Side-chain swaps in a minibinder against DNA polymerase III subunit alpha

The target, DNA polymerase III subunit alpha from Mycobacteriales (possibly a single domain of it), has this sequence: MRVGGILASVNRRVNKNGMPWASAQLEDLTGGIEVMFFPHTYSSYGADIVDDAVVLVNAKVAVRDDRIALIANDLTVPDFSNAEVERPLAVSLPTRQCTFDKVSALKQVLARHPGTSQVHLRLISGDRITTLALDQSLRVTPSPALMGDLKELLGPGCLGS

The starting design, a 63-residue minibinder, has this one: SDDEYGDFYEEYEKDMDKRAERLIKEAEEKFGVKFSEEEKEIYAFVIKMLFVPKPVSVIDLNQ

Backbone model:
Amino acid sequence: MRVGGILASVNRRVNKNGMPWASAQLEDLTGGIEVMFFPHTYSSYGADIVDDAVVLVNAKVAVRDDRIALIANDLTVPDFSNAEVERPLAVSLPTRQCTFDKVSALKQVLARHPGTSQVHLRLISGDRITTLALDQSLRVTPSPALMGDLKELLGPGCLGS
Amino acid sequence: SDDEYGDFYEEYEKDMDKRAERLIKEAEEKFGVKFSEEEKEIYAFVIKMLFVPKPVSVIDLNQ
């Protein structure tokens, strides 16, 4: 369902995997309801999840012990526009290296270099290459610093195509 | 107070698991491949960690 309102009482949290998320009150003319922005949504919209923000939220209704809350799937802020991307940055990662620590470190590297370029992750399993287009929250600014960080984490061959 | 969010977080994680499984199945169908169980486990993990990325290609170099 899509719900409009004003965010209040924003509370930033971290889950067991070190991923940030938030809870807030979504208020309108009739009252307020608690909304949770779990890591998937928070990673994409966290800069907009602030007190007094006017937002539209696409959310799932959750009911527990007569409590009603919203689990947000996305957030829209009026007049916000996306920049166009030119070329995706390709990053290769062997599936044998897809550990929690390595994938978390990759995400942190990308998050340190925010921008408008989409990242394509090439998962290499033997003779198979599976390519994933990463979420908009992980778009980057390609730079020598980013390339250096990626090569340090994944080895010098990660950027070859 | 903090304990009351655990049930909501569990529902969120179950939804992420379902989304990952659906994306993997859709990729098998779209690209005409079958993933091994090891591949599916790794892809589901990556999909959840990297916020449900979109599969764009699968290439078998020996095929």

At the outset, the binder's second helix lies on a largely hydrophobic surface that includes target F100, V103, L123 and L134. A loop then leads into a short binder strand, which pairs through backbone hydrogen bonds with the target strand around I129 and T131. Nearby, binder E39 and D60 form salt bridges with target R128.

All structures here are modelled, so every effect on binding is a prediction and not a measurement. Each variant carries one swap in the binder and is compared with the reference, the best design up to that point.

What does E4Y do, near the beginning of the first helix? Predicted binding stays about the same, and the starting design remains the reference. The glutamate has no lasting contact with the target, whereas the tyrosine hydrogen-bonds to target E34 and rests against target R67. Binder F8, E11 and Y12 also pick up contacts, so a busier interface need not be a better one.

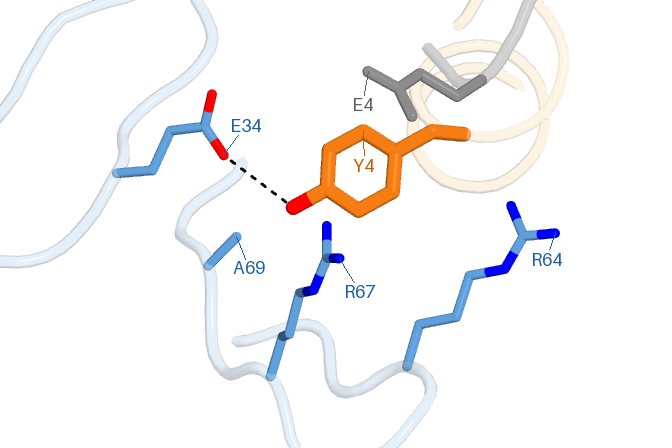
E4Y near target E34, R64, R67 and A69, with the old side chain in gray, the new one in orange and target residues in blue. Throughout, dashed lines are the polar contacts of just the one model drawn; a bond that most other predictions lack is treated as absent in the text.

How does V58A fare in the binder's strand? It is predicted to bind more tightly and becomes the reference. Valine sits against target R128 and T130, while alanine only grazes target I129 and T130. Elsewhere, binder E39 gains a hydrogen bond to target S125, and the loop's contact with target L132 passes from binder P53 to V52. Valine usually suits a strand better than alanine does, so the likely explanation is that a smaller side chain relieves crowding here.

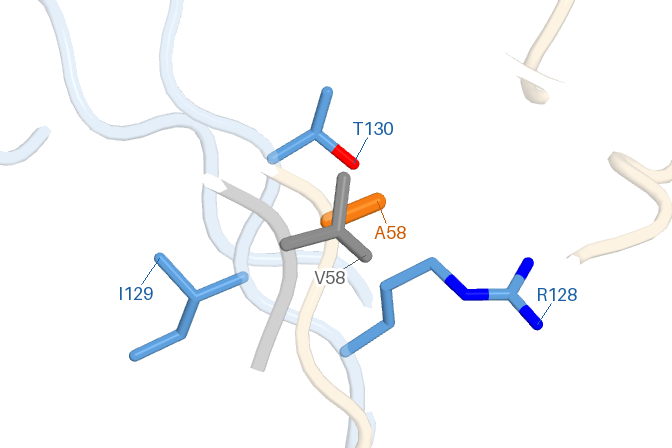
V58A beside target R128, I129 and T130.

What happens with Y43W in the second helix? The variant is expected to be a much weaker binder and is set aside. Tyrosine lies against target L123 and T130 and hydrogen-bonds to the threonine. With tryptophan, the binder cannot be placed reliably, so its new contacts are unknown. The larger ring lacks tyrosine's hydroxyl and may also be too wide for the space.

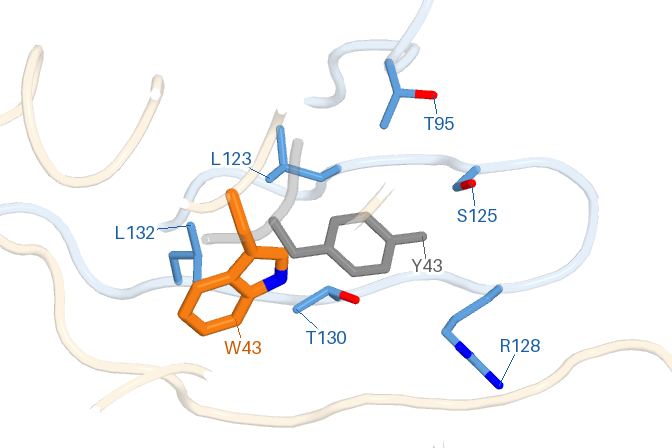
Y43W among target T95, L123, S125, R128, T130 and L132.

What about F51N, in the loop after that helix? The modelled interface improves, and this variant takes over as the reference. In the V58A design, the phenylalanine leans on target N73, D74 and D135, all polar or charged. Asparagine keeps the contact with D135 and adds a hydrogen bond to target S44. A compact amide probably suits these surroundings better than a hydrophobic ring.

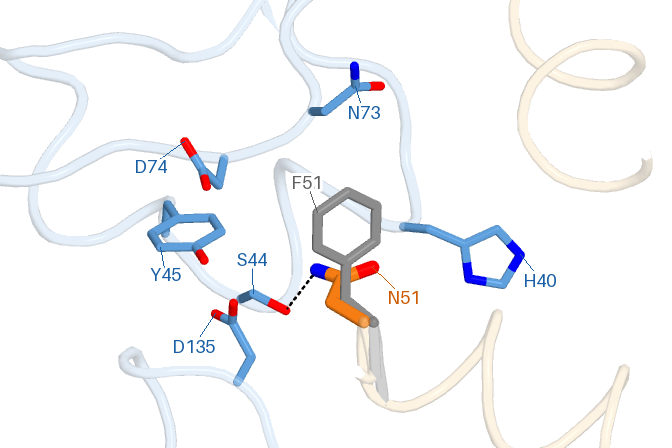
F51N with target H40, S44, Y45, N73, D74 and D135.

What follows from reversing a charge in the first helix with E11R? Little change in binding is predicted, and the swap is not kept. Glutamate forms salt bridges with target K60 and R64 and touches target I71. Arginine trades these for a hydrogen bond to the backbone of target V63, while binder D7 comes against target R64. Either the new contacts compensate or the salt bridges contribute little.

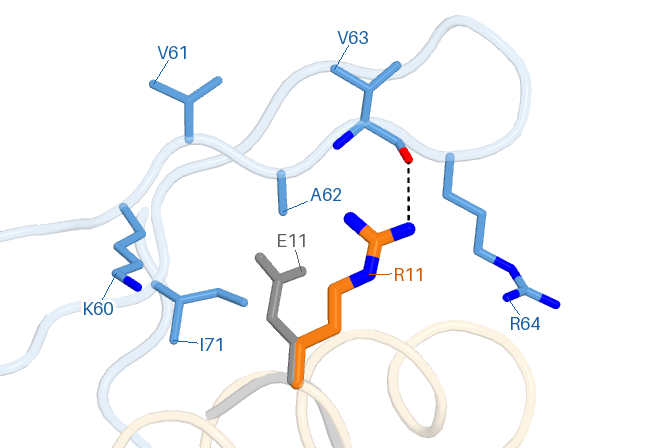
E11R near target K60, A62, V63, R64 and I71.

How does the loop respond to N51G? The modelled interface deteriorates sharply, so asparagine stays. Glycine loses the hydrogen bond to target S44 and only brushes target D135. Binder P53 and K54 also slip off target A133, and new contacts elsewhere do not make up the difference. The advantage of asparagine over phenylalanine therefore seems to involve more than shedding bulk: it offers a polar group, and it may hold the loop steadier than flexible glycine can.

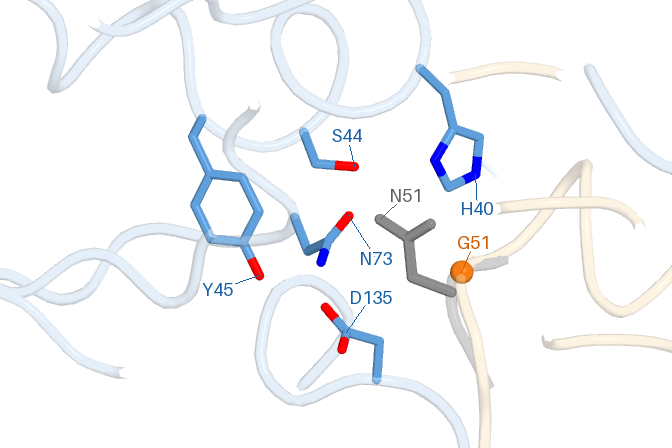
N51G with target H40, S44, Y45, N73 and D135.

What is the effect of D2S, at the tip of the first helix? The variant is expected to bind about as well as the reference, which stays in place. Aspartate makes a salt bridge with target R13, and serine finds no regular partner. A charge pair at the end of a chain is often well exposed to water, which may be why this one is dispensable.

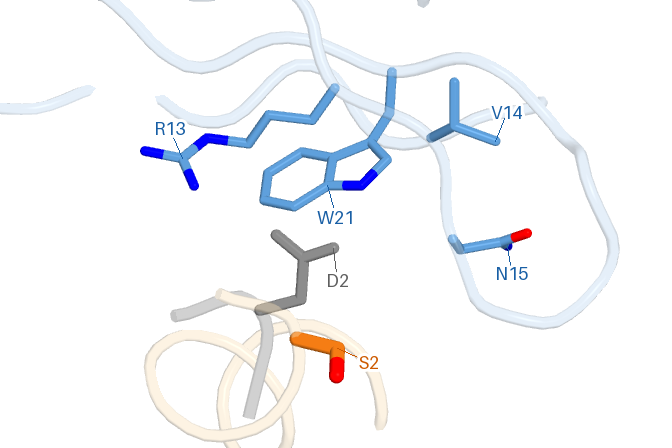
D2S near target R13, V14, N15 and W21.

What comes of K34V, in the loop before the second helix? It is expected neither to help nor to hurt, and lysine is retained. Both residues hydrogen-bond to target R128 through the binder's backbone. That bond does not need a particular side chain, which is consistent with the unchanged outcome.

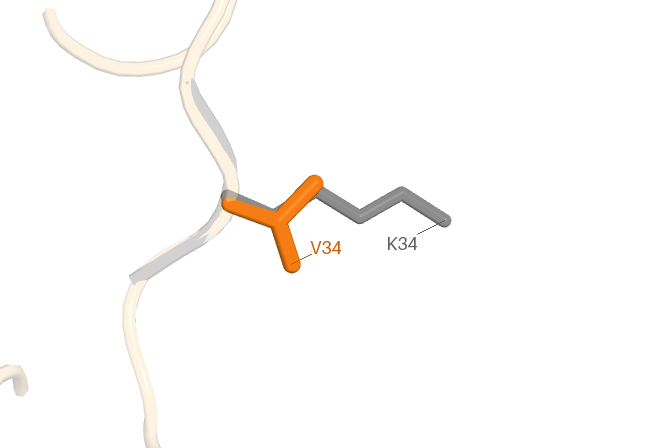
A close-up of K34V in the binder.

And K48V, late in the second helix? Predicted binding holds level, so the reference is unchanged. Lysine just skims target H40, whereas valine settles against it and offers it a backbone hydrogen bond. Binder N51 also bonds to that histidine, but binder P53 loses target A133 and binder V56 loses target L132. The gains and losses may simply cancel.

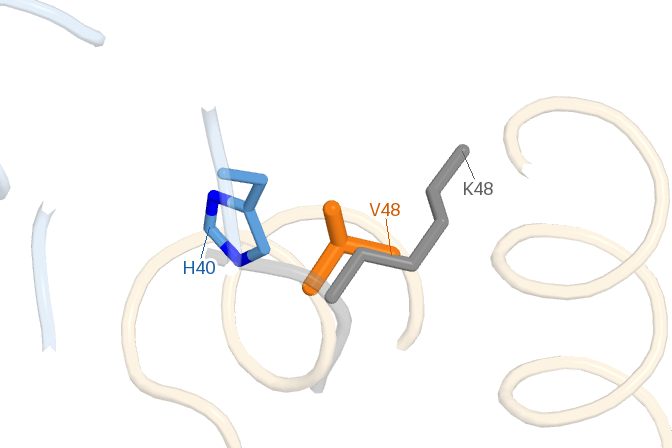
K48V beside target H40.

What does A58W do in the strand? It is predicted to bind far more weakly and is dropped. Alanine makes only light contact with target I129 and T130, and the tryptophan variant yields no trustworthy bound arrangement. Light contact evidently need not mean spare room. Since alanine already outperforms valine, a large ring probably obstructs the pairing of the strands.

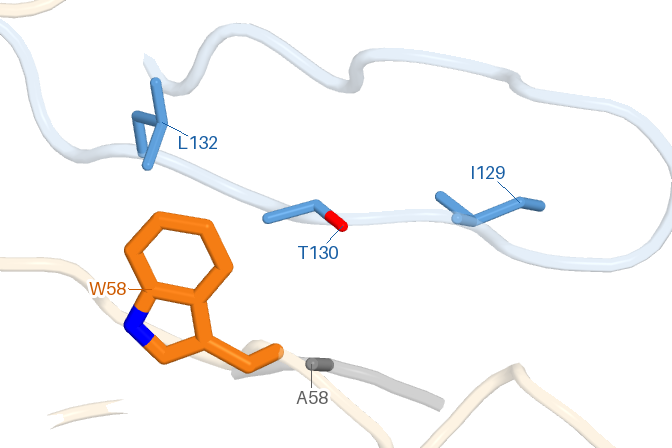
A58W with target I129, T130 and L132.

How does A58E compare with the reference? This swap is also expected to hurt badly, and alanine is kept. Once more the model cannot settle on a binding position, leaving no contacts to compare with alanine's slight touch on target I129 and T130. Glutamate may be too long, and a charge is costly to bury. Size is the simplest reading that covers every residue tried at this position.

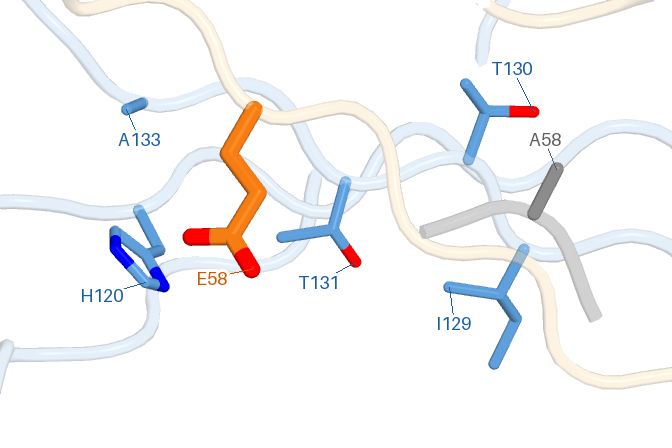
A58E laid onto the earlier design's pose, with target H120, I129, T130, T131 and A133.

What happens when the first helix receives E13M? The modelled interface is about as good as before, and the swap is left behind. Neither glutamate nor methionine keeps in contact with the target. A hydrophobic side chain presumably has little to offer without a surface to bury itself against.

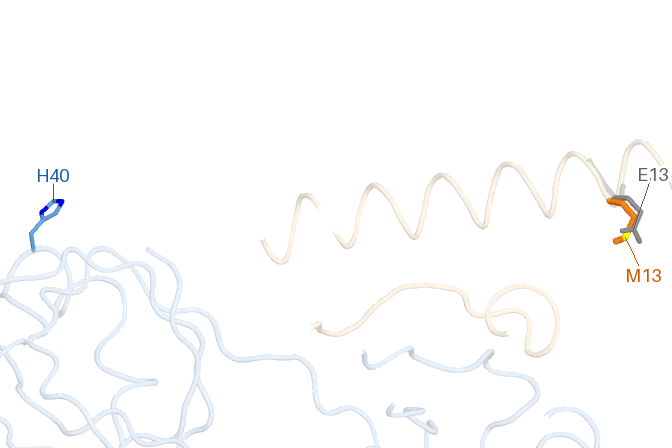
E13M with target H40.

What does E11Q bring to the same helix? No real difference in binding is predicted, and glutamate remains. Glutamine gives up the salt bridges with target K60 and R64, but hydrogen-bonds to R64 and still touches target I71. Farther away, binder K54 and V56 lose contact with target A133 and L132, respectively. With negative, neutral and positive residues all faring alike, the charge at binder position 11 appears to matter little.

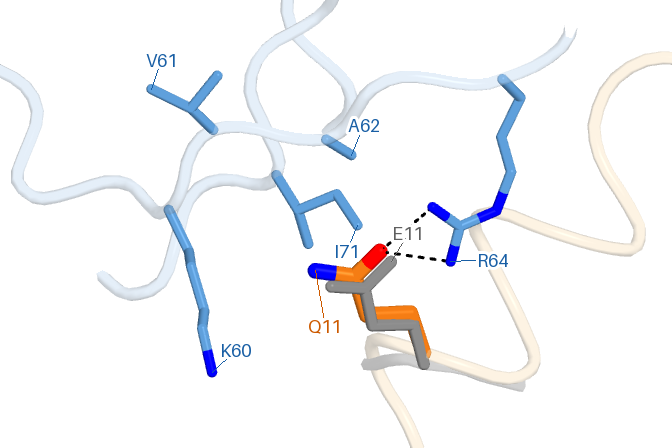
E11Q near target K60, A62, R64 and I71.

How does L50I fare at the end of the second helix? The variant is expected to be a far weaker binder, so leucine stays. Leucine nestles among target V103, K107, L134 and L138, but isoleucine reaches only V103 and L134. The following loop rearranges too, with binder N51 leaving target D135 and bonding to the backbone of target N73. The two side chains are isomers, so shape is the likely cause: isoleucine branches closer to the backbone and seems unable to fill the same hollow.

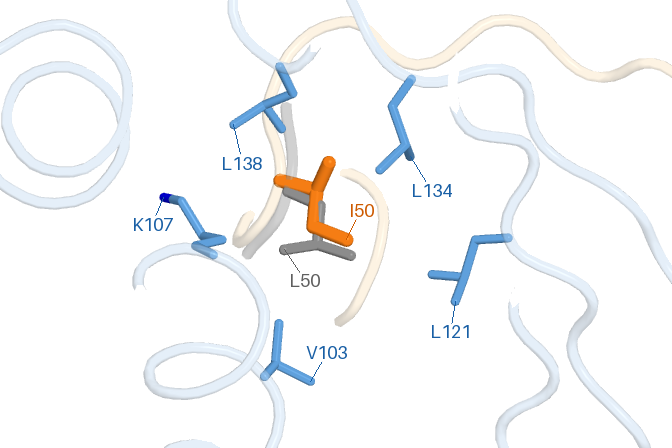
L50I among target V103, K107, L121, L134 and L138.

What is the result of D60Y, at the end of the strand? It is predicted to bind more weakly and is not adopted. Aspartate forms a salt bridge with target R128, while tyrosine lies against the arginine and hydrogen-bonds to it without supplying an opposite charge. Binder P53 and K54 also lose target A133, and binder V56 loses target L132. The charge pair may help fasten this end of the strand, although tyrosine's bulk could share the blame.

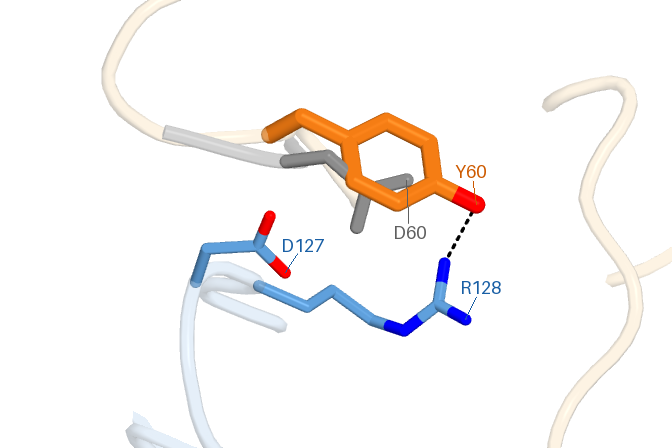
D60Y beside target D127 and R128.

What about F45L, within the second helix? Binding is predicted to be much the same, and phenylalanine is retained. The ring spans target T99, F100 and V103, whereas leucine touches only F100. Binder V46 also loses target C98, and binder V56 loses target L132. The contacts do not explain why so little changes, though hydrophobic cover for F100 may be enough.

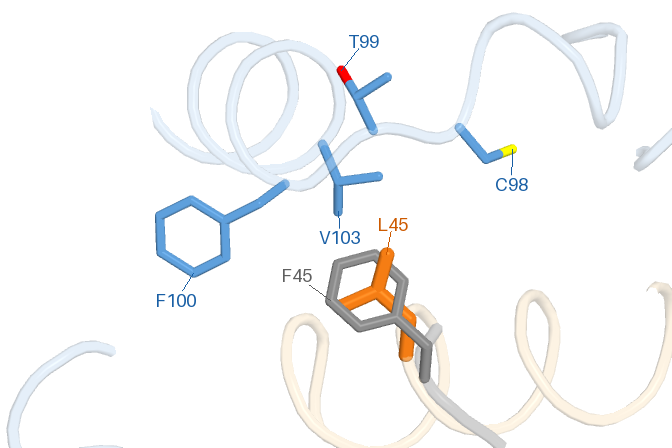
F45L with target C98, T99, F100 and V103.

What does P55F do, just ahead of the strand? The swap is expected to help, and the variant becomes the reference. Proline makes only glancing contact with target T131 and L132, while phenylalanine lies against target T130 and L132. Binder V56 lets go of L132, and binder N51 gains hydrogen bonds to target Y45 and the backbone of target N73. The ring probably buries surface that proline leaves open, and removing proline's backbone constraint may also let the loop settle.

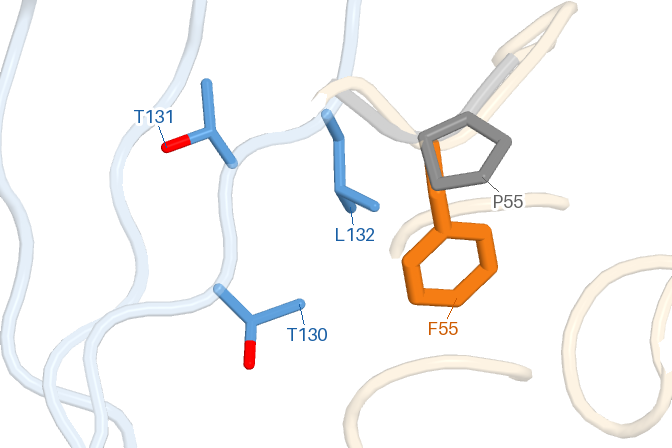
P55F beside target T130, T131 and L132.

How does K14R turn out in the first helix? It leaves predicted binding essentially unchanged and is not carried forward. Lysine has no persistent target contact, and arginine brings its positive charge close to target R64, which is also positive. Binder N51 loses its hydrogen bond to target Y45. Neither change appears costly enough to matter.

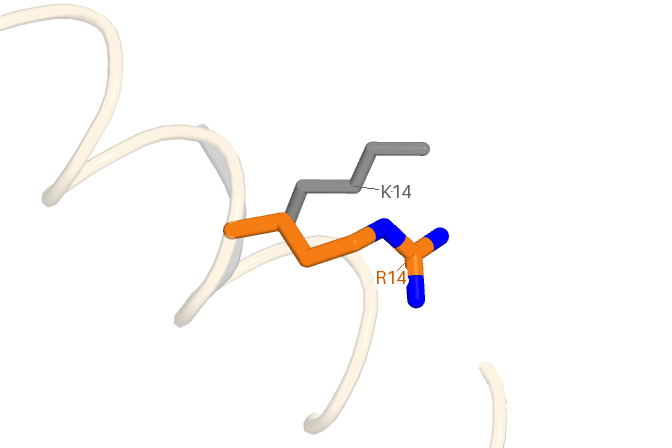
A close-up of K14R in the binder.

Which design comes out best overall? The one combining V58A, F51N and P55F is predicted to bind far more tightly than the starting design, and its interface is modelled with confidence.

Its sequence is: SDDEYGDFYEEYEKDMDKRAERLIKEAEEKFGVKFSEEEKEIYAFVIKMLNVPKFVSAIDLNQ

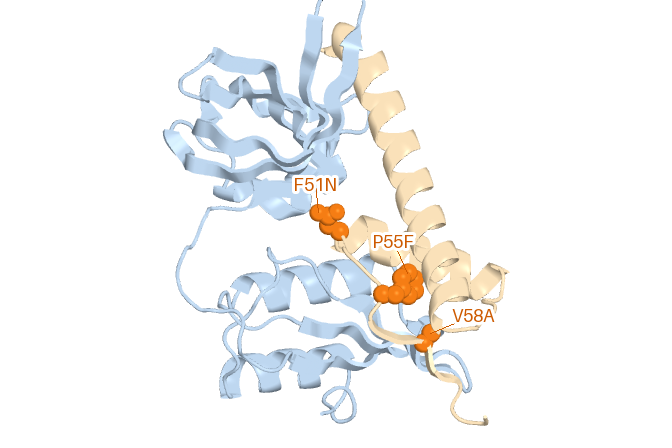
The whole final complex, with the target in pale blue, the binder in pale orange and the side chains that differ from the start as orange spheres.

What, then, does this target want from a binder? The predictions favor a closely fitted second helix, in which binder I42, Y43, F45, V46, M49 and L50 cover the surface around target F100, V103, L123 and L134. They prefer tyrosine to tryptophan at binder position 43 and leucine to isoleucine at 50, while either phenylalanine or leucine serves at 45.

Along the binder's loop and strand, they favor asparagine at 51 among polar neighbors, phenylalanine at 55 over target T130 and L132, a small alanine at 58, and aspartate at 60 facing target R128. The backbone pairing with the target strand persists from the starting design to the final one.

In the final model, the first helix also engages the target, with binder Y5, F8, Y9 and Y12 on a patch that includes target W21, M36, F38 and I71. Those aromatic residues are untested, and the swaps tried elsewhere on that helix make little predicted difference. The changes the predictions warn against lie in the second helix, the following loop and the strand: altering the shape at binder position 43 or 50, placing glycine at 51, adding bulk or negative charge at 58, and trading the charge at 60 for a tyrosine ring.